# Nanobody variants against dihydrofolate reductase

A glutamate sits among the largely nonpolar side chains of the folate-binding cleft in this target, a dihydrofolate reductase from Gammaproteobacteria. The binder was a nanobody, a single antibody domain with three variable loops called CDR1, CDR2 and CDR3.

Target sequence: MSVNYSLVAARSRNHIIGRDADIPWQVKGEQALFKKITLGGCLVMGRRTFESIGRPLPGRISIVVTRQNDYKPEGCLVAHDIEEGLKQAEASERPIFVIGGGELYAATLARAQRVHLTTIDLEVEGNVFFPQFPTDAFTCTHTEHFQSNHNYCYQIFDRNQTEVP

Starting nanobody: EVQLVESGGGLVQPGGSLRLSCAASGFKLNGRLMSWVRQAPGKGLEWIGRIYGLGETYYNPSLKSLVTISRDNSKNTLYLQMNSLRAEDTATYYCATGGSRRYLASAKDYWGQGTTVTVSS

The predicted pose of the binder on its target:
């Protein structure tokens, strides 16, 4: 697979991206940042992530990855595995963003070219983690700090180029 | 117009059971992530649980043995069954769209007005 794509994720200080037992925190400004990163792109997401959003996000193509044969949410494309989802996303000729959940992050991090990672200055109890980040495969090329109701740090990590002469 | 209307609250004795309803209009519950949340007097919001579009449920561990969330898509209604109620379960109970995914929370998350449950002798 030669599809060029990025991941976009937000995590707590202790690397949680989801929790079964907690009320969603809202971090003022984080949604606007997500929109800024992804507008005009093609979003690849799992079914539970789409259901958390509740609708296709405006100005972006939504591709939902699910094994359910009859799952056909209005306004979305559907793929039955991640490879099919990435092929559909490539056909859009838009920037491609994998936006979760944890299984999709784990399945796609190894080949991602860029990771947009927001770390929220909170420690939370949870059971869905962002995958262990392979630090020797990426270089942090952007760091930006935001003050809000919870402070957060936005970083861009670019995959180190393996030169082919 | 999207609306969520909770009902079924009231006075109940300790040890009793109660089923709350959340009627949705202006959208279909089928395929949506839905949550139940409560707020005791003078306290913050406490998450009870959520149900995904295919029916899988997740609960606050401290409440897991006491509550059950279900949905009837033909009636476009979400339910919260509560058993073995205690005085500390006195609260206003809300249903809401959305769940625990913080960075994807939408400005279009909708909440009901709430229904009050009082657990008292």

Each trial made one change to the baseline, meaning the best design so far. Every structure, and every gain, loss or lack of effect, was estimated by computation rather than measured. Residues are numbered sequentially along each chain, not by an antibody convention.

## Trial 1: G31D

Binder G31 in CDR1 became aspartate. The starting nanobody could not be placed reliably on the target, so the glycine's contacts were unknown. The change was predicted to diminish binding and was dropped. The variant's placement was also uncertain, leaving the cost of the added charge unexplained.

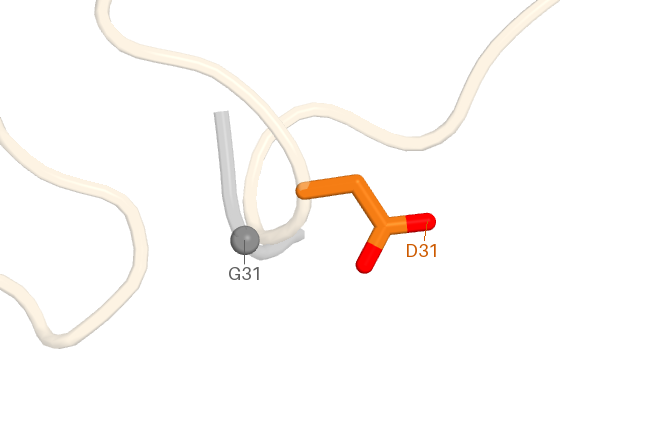
G31D, with the old binder overlaid on the new pose, the old residue gray and the new orange; target residues, otherwise blue, are too distant to appear. Only one of the repeated predictions is pictured each time, with dashes for its possible hydrogen bonds; the discussion ignores those that don't recur across predictions.

## Trial 2: E56W

Tryptophan replaced binder E56 in CDR2, whose partners were undetermined. This was predicted to be deleterious, and glutamate stayed. With no dependable model of the complex, the effects of lost charge and added bulk could not be separated.

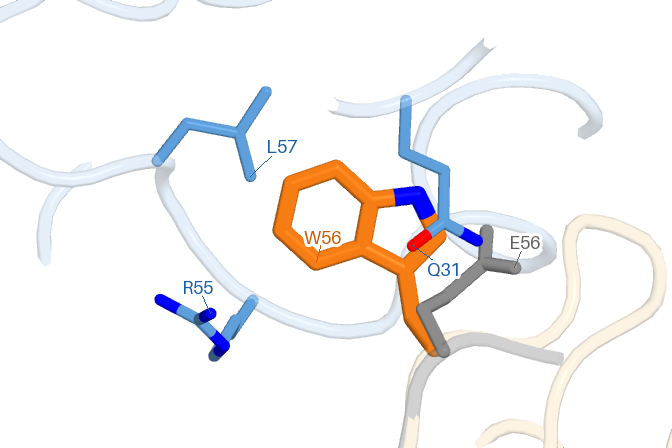
E56W near target Q31, R55 and L57, with the old binder overlaid on the new pose.

## Trial 3: L33I

Binder L33 in CDR1, also without assigned contacts, became isoleucine. The swap was predicted to diminish binding, so leucine remained. Isoleucine branches closer to the backbone, but no reliable pose showed whether that mattered.

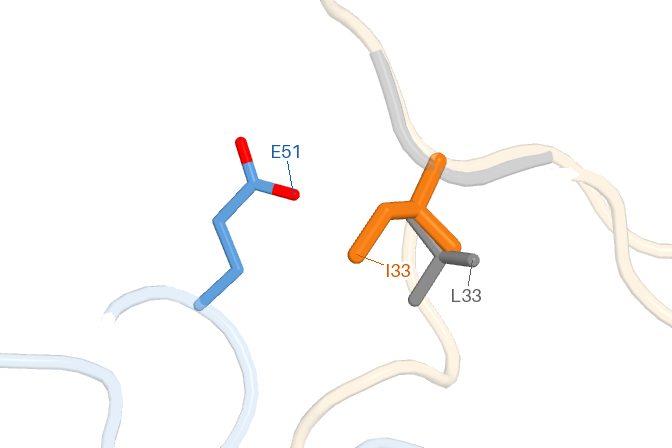
L33I beside target E51, with the old binder overlaid on the new pose.

## Trial 4: L54G

Glycine replaced binder L54, a CDR2 residue with no established partners. Removing the side chain was predicted to be deleterious, and the baseline stood. Lost packing or a looser loop could have been responsible, though the binding geometry remained unresolved.

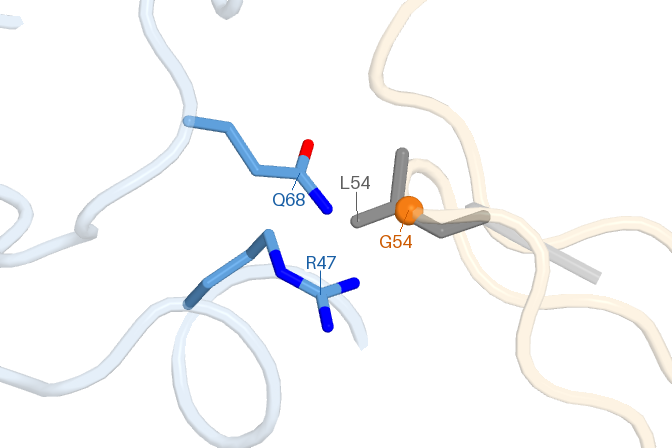
L54G with target R47 and Q68.

## Trial 5: Y52W

Binder Y52 in CDR2, its contacts unknown, became tryptophan. The larger ring was predicted to diminish binding and was not kept. The variant had no trustworthy placement from which to infer a cause.

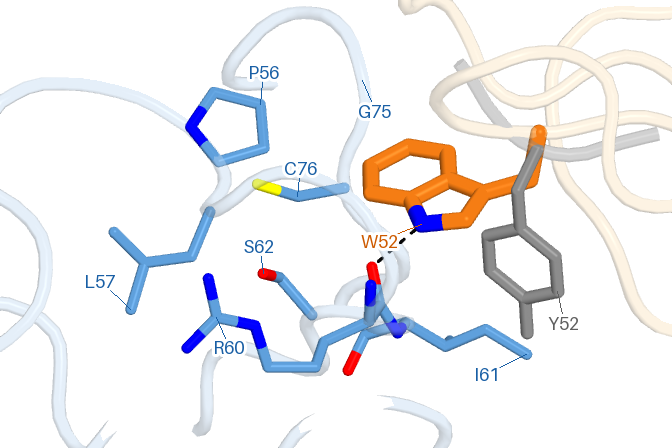
Y52W near target P56, L57, R60 and their neighbours, with the old binder overlaid on the new pose.

## Trial 6: L54E

Binder L54, still without defined partners, became glutamate. This change was predicted to be deleterious and was discarded. No contacts could be assigned, but the results for glycine and glutamate together suggested a preference for nonpolar bulk here.

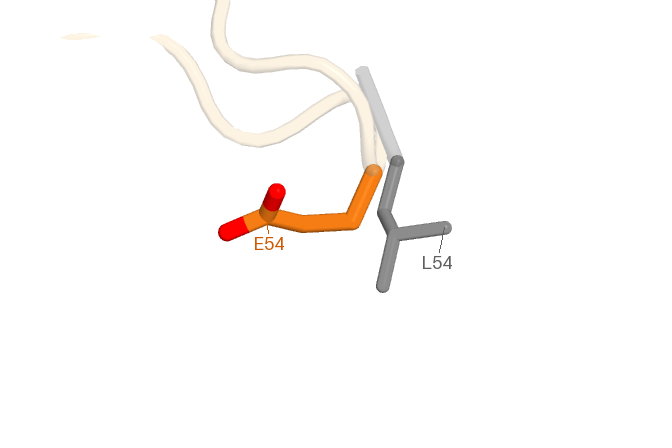
L54E, with the old binder overlaid on the new pose and no target residue near enough to draw.

## Trial 7: L104M

Methionine replaced binder L104 in CDR3, whose target neighbours were uncertain. The exchange was predicted to be neutral, and the baseline kept leucine. The pose stayed unresolved, although the similar size and nonpolar character of the two residues may explain the tolerance.

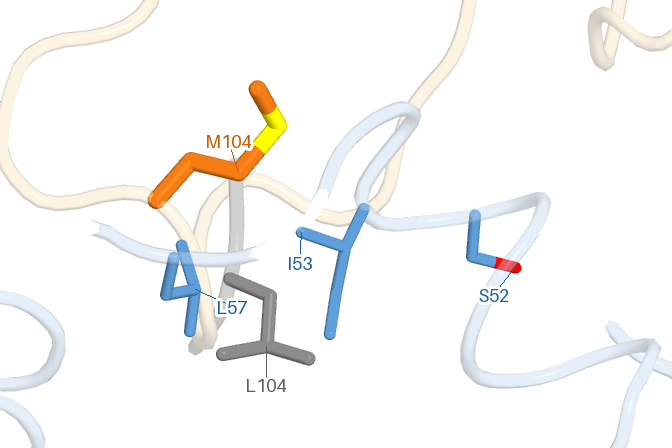
L104M near target S52, I53 and L57, with the old binder overlaid on the new pose.

## Trial 8: G31V

Binder G31, still without known contacts, became valine. This was predicted to boost binding greatly, and the variant became the baseline.

The nanobody now had a well-defined pose, with V31 resting against target Y71. Valine can cover part of an aromatic ring, and it also restricts a backbone that glycine leaves flexible. Since aspartate had fared poorly here, nonpolar character or branched shape probably mattered more than simply having a side chain.

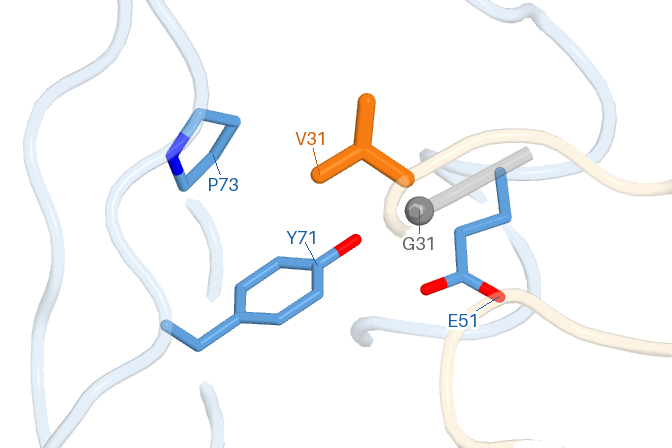
G31V with target E51, Y71 and P73.

## Trial 9: L33N

Asparagine replaced binder L33, which lay against target E51 and S52 and shared a backbone-to-backbone hydrogen bond with E51. The change was predicted to be strongly deleterious and was rejected.

The nanobody could no longer be placed reliably. Asparagine is close to leucine in size but polar. Given that isoleucine had also fallen short, the position seemed to need leucine's shape as well as its hydrocarbon surface.

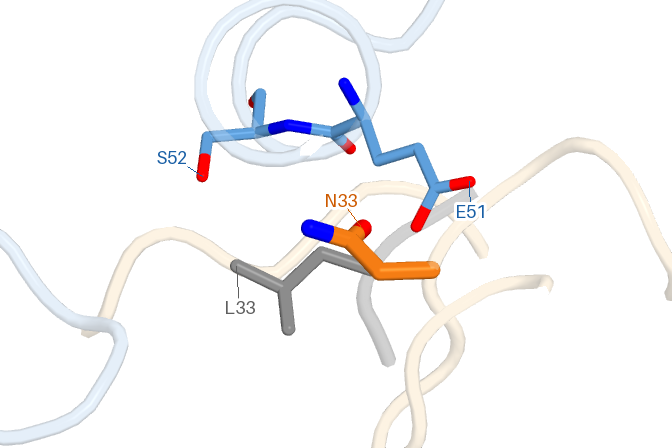
L33N with target E51 and S52.

## Trial 10: A107L

Binder A107 in CDR3, which only grazed target I53 and R55, became leucine. The effect was predicted to be neutral, so alanine stayed.

Leucine leaned on target I53 and L57, while binder Y103 lost its hydrogen bond to the backbone of target A10. The added packing may have been offset by adjustments elsewhere in the loop.

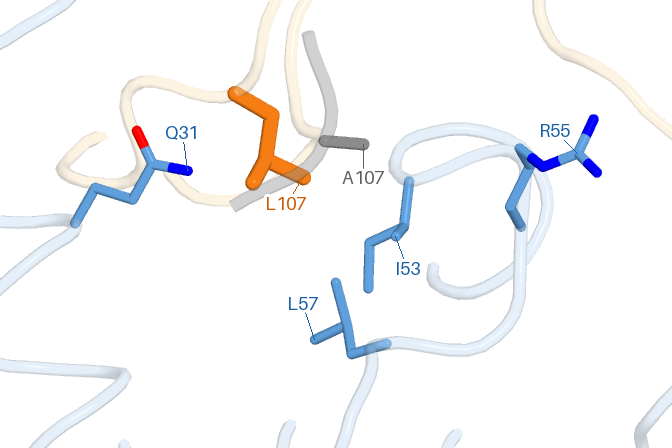
A107L with target Q31, I53, R55 and L57.

## Trial 11: R50E

Glutamate replaced binder R50 in CDR2, which touched target D20 and hydrogen-bonded to the backbone of target R19, D20 and D22. Reversing the charge was predicted to diminish binding sharply, and arginine was retained.

The variant had no dependable pose. Arginine can donate hydrogen bonds to backbone carbonyls, whereas a charged glutamate cannot, and the aspartates of this target loop would probably repel it.

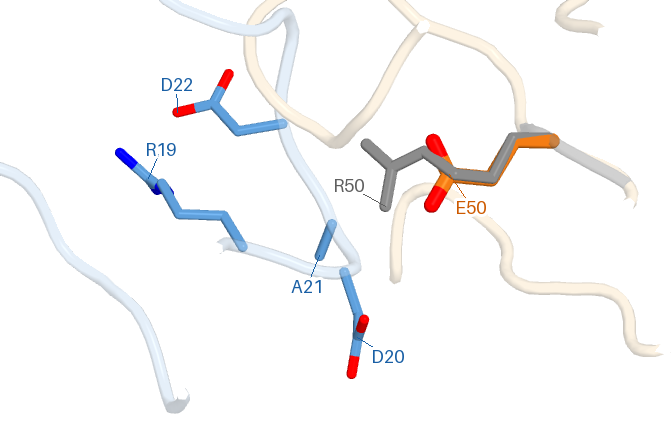
R50E near target R19, D20, A21 and D22, with the variant overlaid on the earlier design's pose.

## Trial 12: A105E

Binder A105 in CDR3, whose backbone hydrogen-bonded to target Q31, became glutamate. The change was predicted to be beneficial and joined G31V in the baseline.

E105 lay along target F34, K35 and L57 and formed a salt bridge, a close pairing of opposite charges, with target R60. Nearby, binder S106 met target I53, while binder A107 gained a backbone hydrogen bond with I53 and contact with target G54. The bond from binder Y103 to target A10 was lost. The charge pair plausibly anchored this stretch of CDR3 and helped its neighbours settle.

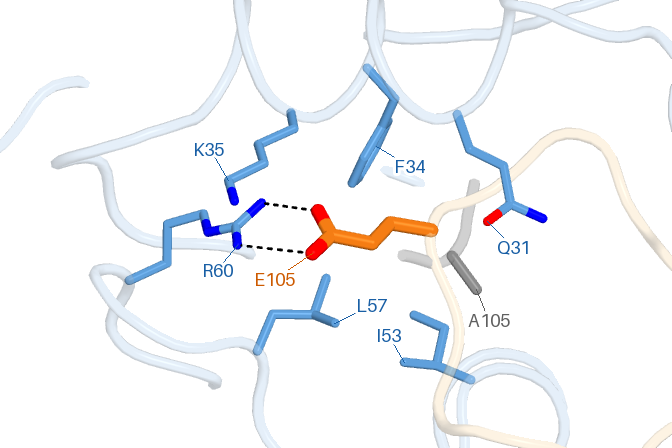
A105E with target Q31, F34, K35, I53, L57 and R60.

## Trial 13: G98K

Lysine replaced binder G98, a CDR3 residue with no consistent target contact. It was predicted to boost binding and was carried forward.

K98 formed a salt bridge with target D22. Binder R50 also gained packing and a salt bridge there, and binder L33 reached target A21. In exchange, binder W47, L104 and E105 lost, respectively, contact with target D22, a backbone hydrogen bond to target Q31 and contact with target F34. Extra positive charge beside the acidic loop likely outweighed those losses.

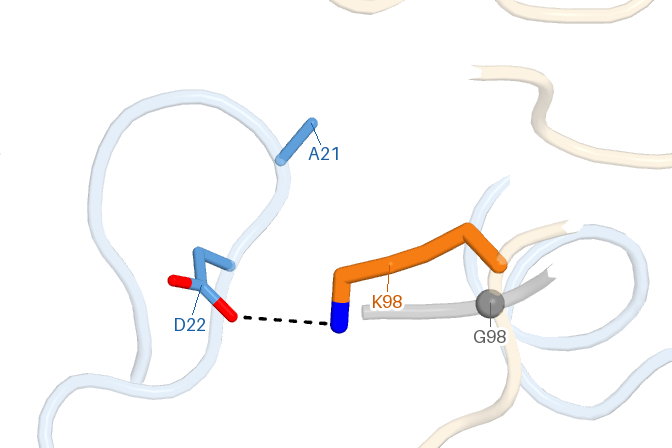
G98K with target A21 and D22.

## Trial 14: L33A

Binder L33, now touching target A21 and S52 and still backbone-bonded to target E51, became alanine. The shorter side chain was predicted to be deleterious, and leucine stayed.

Alanine kept the hydrogen bond and touched E51, but no longer reached A21 or S52. Binder R50, Y52 and Y58 also lost contact with target A21. Gains between binder W47 and target D22, binder R101 and target Q26, and binder E105 and target F34 apparently did not compensate. Leucine probably filled a space that supported the packing around A21, consistent with its advantage over isoleucine and asparagine.

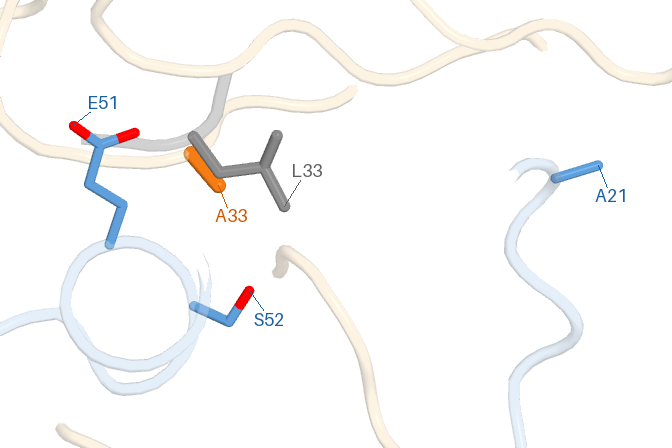
L33A with target A21, E51 and S52.

## Trial 15: E105A

Alanine replaced binder E105, which touched target K35, bonded through its backbone to target R55 and paired with target R60. This was predicted to diminish binding greatly, so glutamate remained.

Alanine touched only target Q31. Binder R102 gained contact with target A9, but binder L33 and R50 lost target A21, and binder Y52 lost target E51. Effects across all three loops suggested that the salt bridge helped orient the whole nanobody.

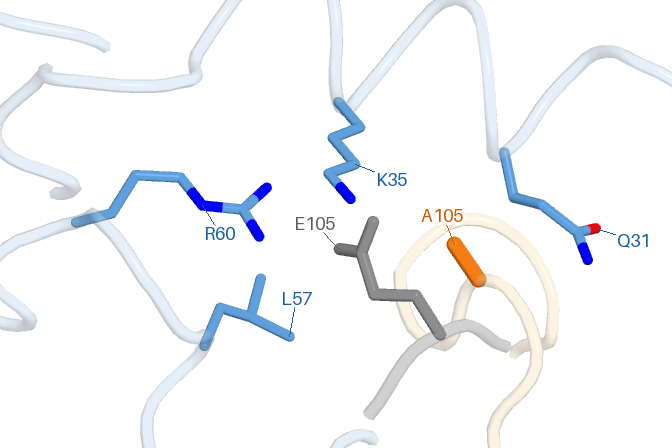
E105A with target Q31, K35, L57 and R60.

## The best design

The best design carried G31V, G98K and A105E. It had a confidently modelled interface and was predicted to bind far better than the starting nanobody.

Final sequence: EVQLVESGGGLVQPGGSLRLSCAASGFKLNVRLMSWVRQAPGKGLEWIGRIYGLGETYYNPSLKSLVTISRDNSKNTLYLQMNSLRAEDTATYYCATKGSRRYLESAKDYWGQGTTVTVSS

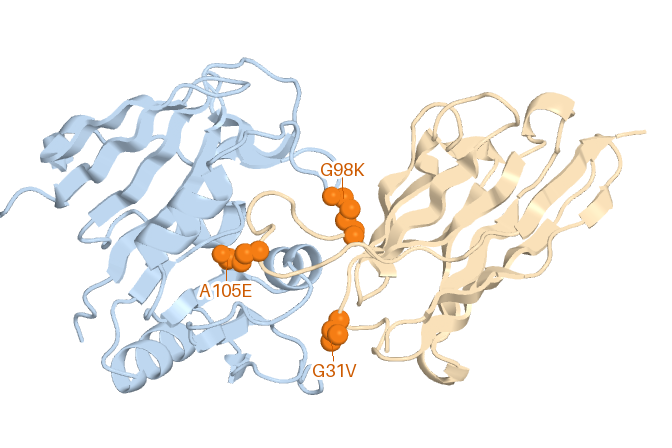
The final complex, with the target pale blue, the binder pale orange and the side chains that differ from the start as orange spheres.

## What this target wants from a binder

The predictions favored complementary charges at two places: positive binder R50 and K98 against the target loop carrying D20 and D22, and negative binder E105 against target R60. In CDR1 they favored fitted nonpolar side chains, with V31 against target Y71 and P73, and L33 against target A21 and S52.

The final model also placed binder Y103 among target F34, I53, L57 and I99, and paired binder R102 with target E30, the glutamate in the cleft. Neither binder position was varied, so their importance remained untested. In CDR2, binder Y52 lay against target A21, R48 and E51, binder L54 against target R47 and Q68, and binder E56 paired with target R47 and R48. The predictions favored keeping all three, although their replacements were tried only while the pose was uncertain.

Methionine at binder position 104 and leucine at 107 brought no predicted advantage. The predictions argued against acidic residues at binder positions 31, 50 and 54, glycine at 54, tryptophan at 52 or 56, and every tested substitute for L33. The largest predicted losses came from making binder position 33 polar, reversing the charge at 50 and removing the glutamate at 105.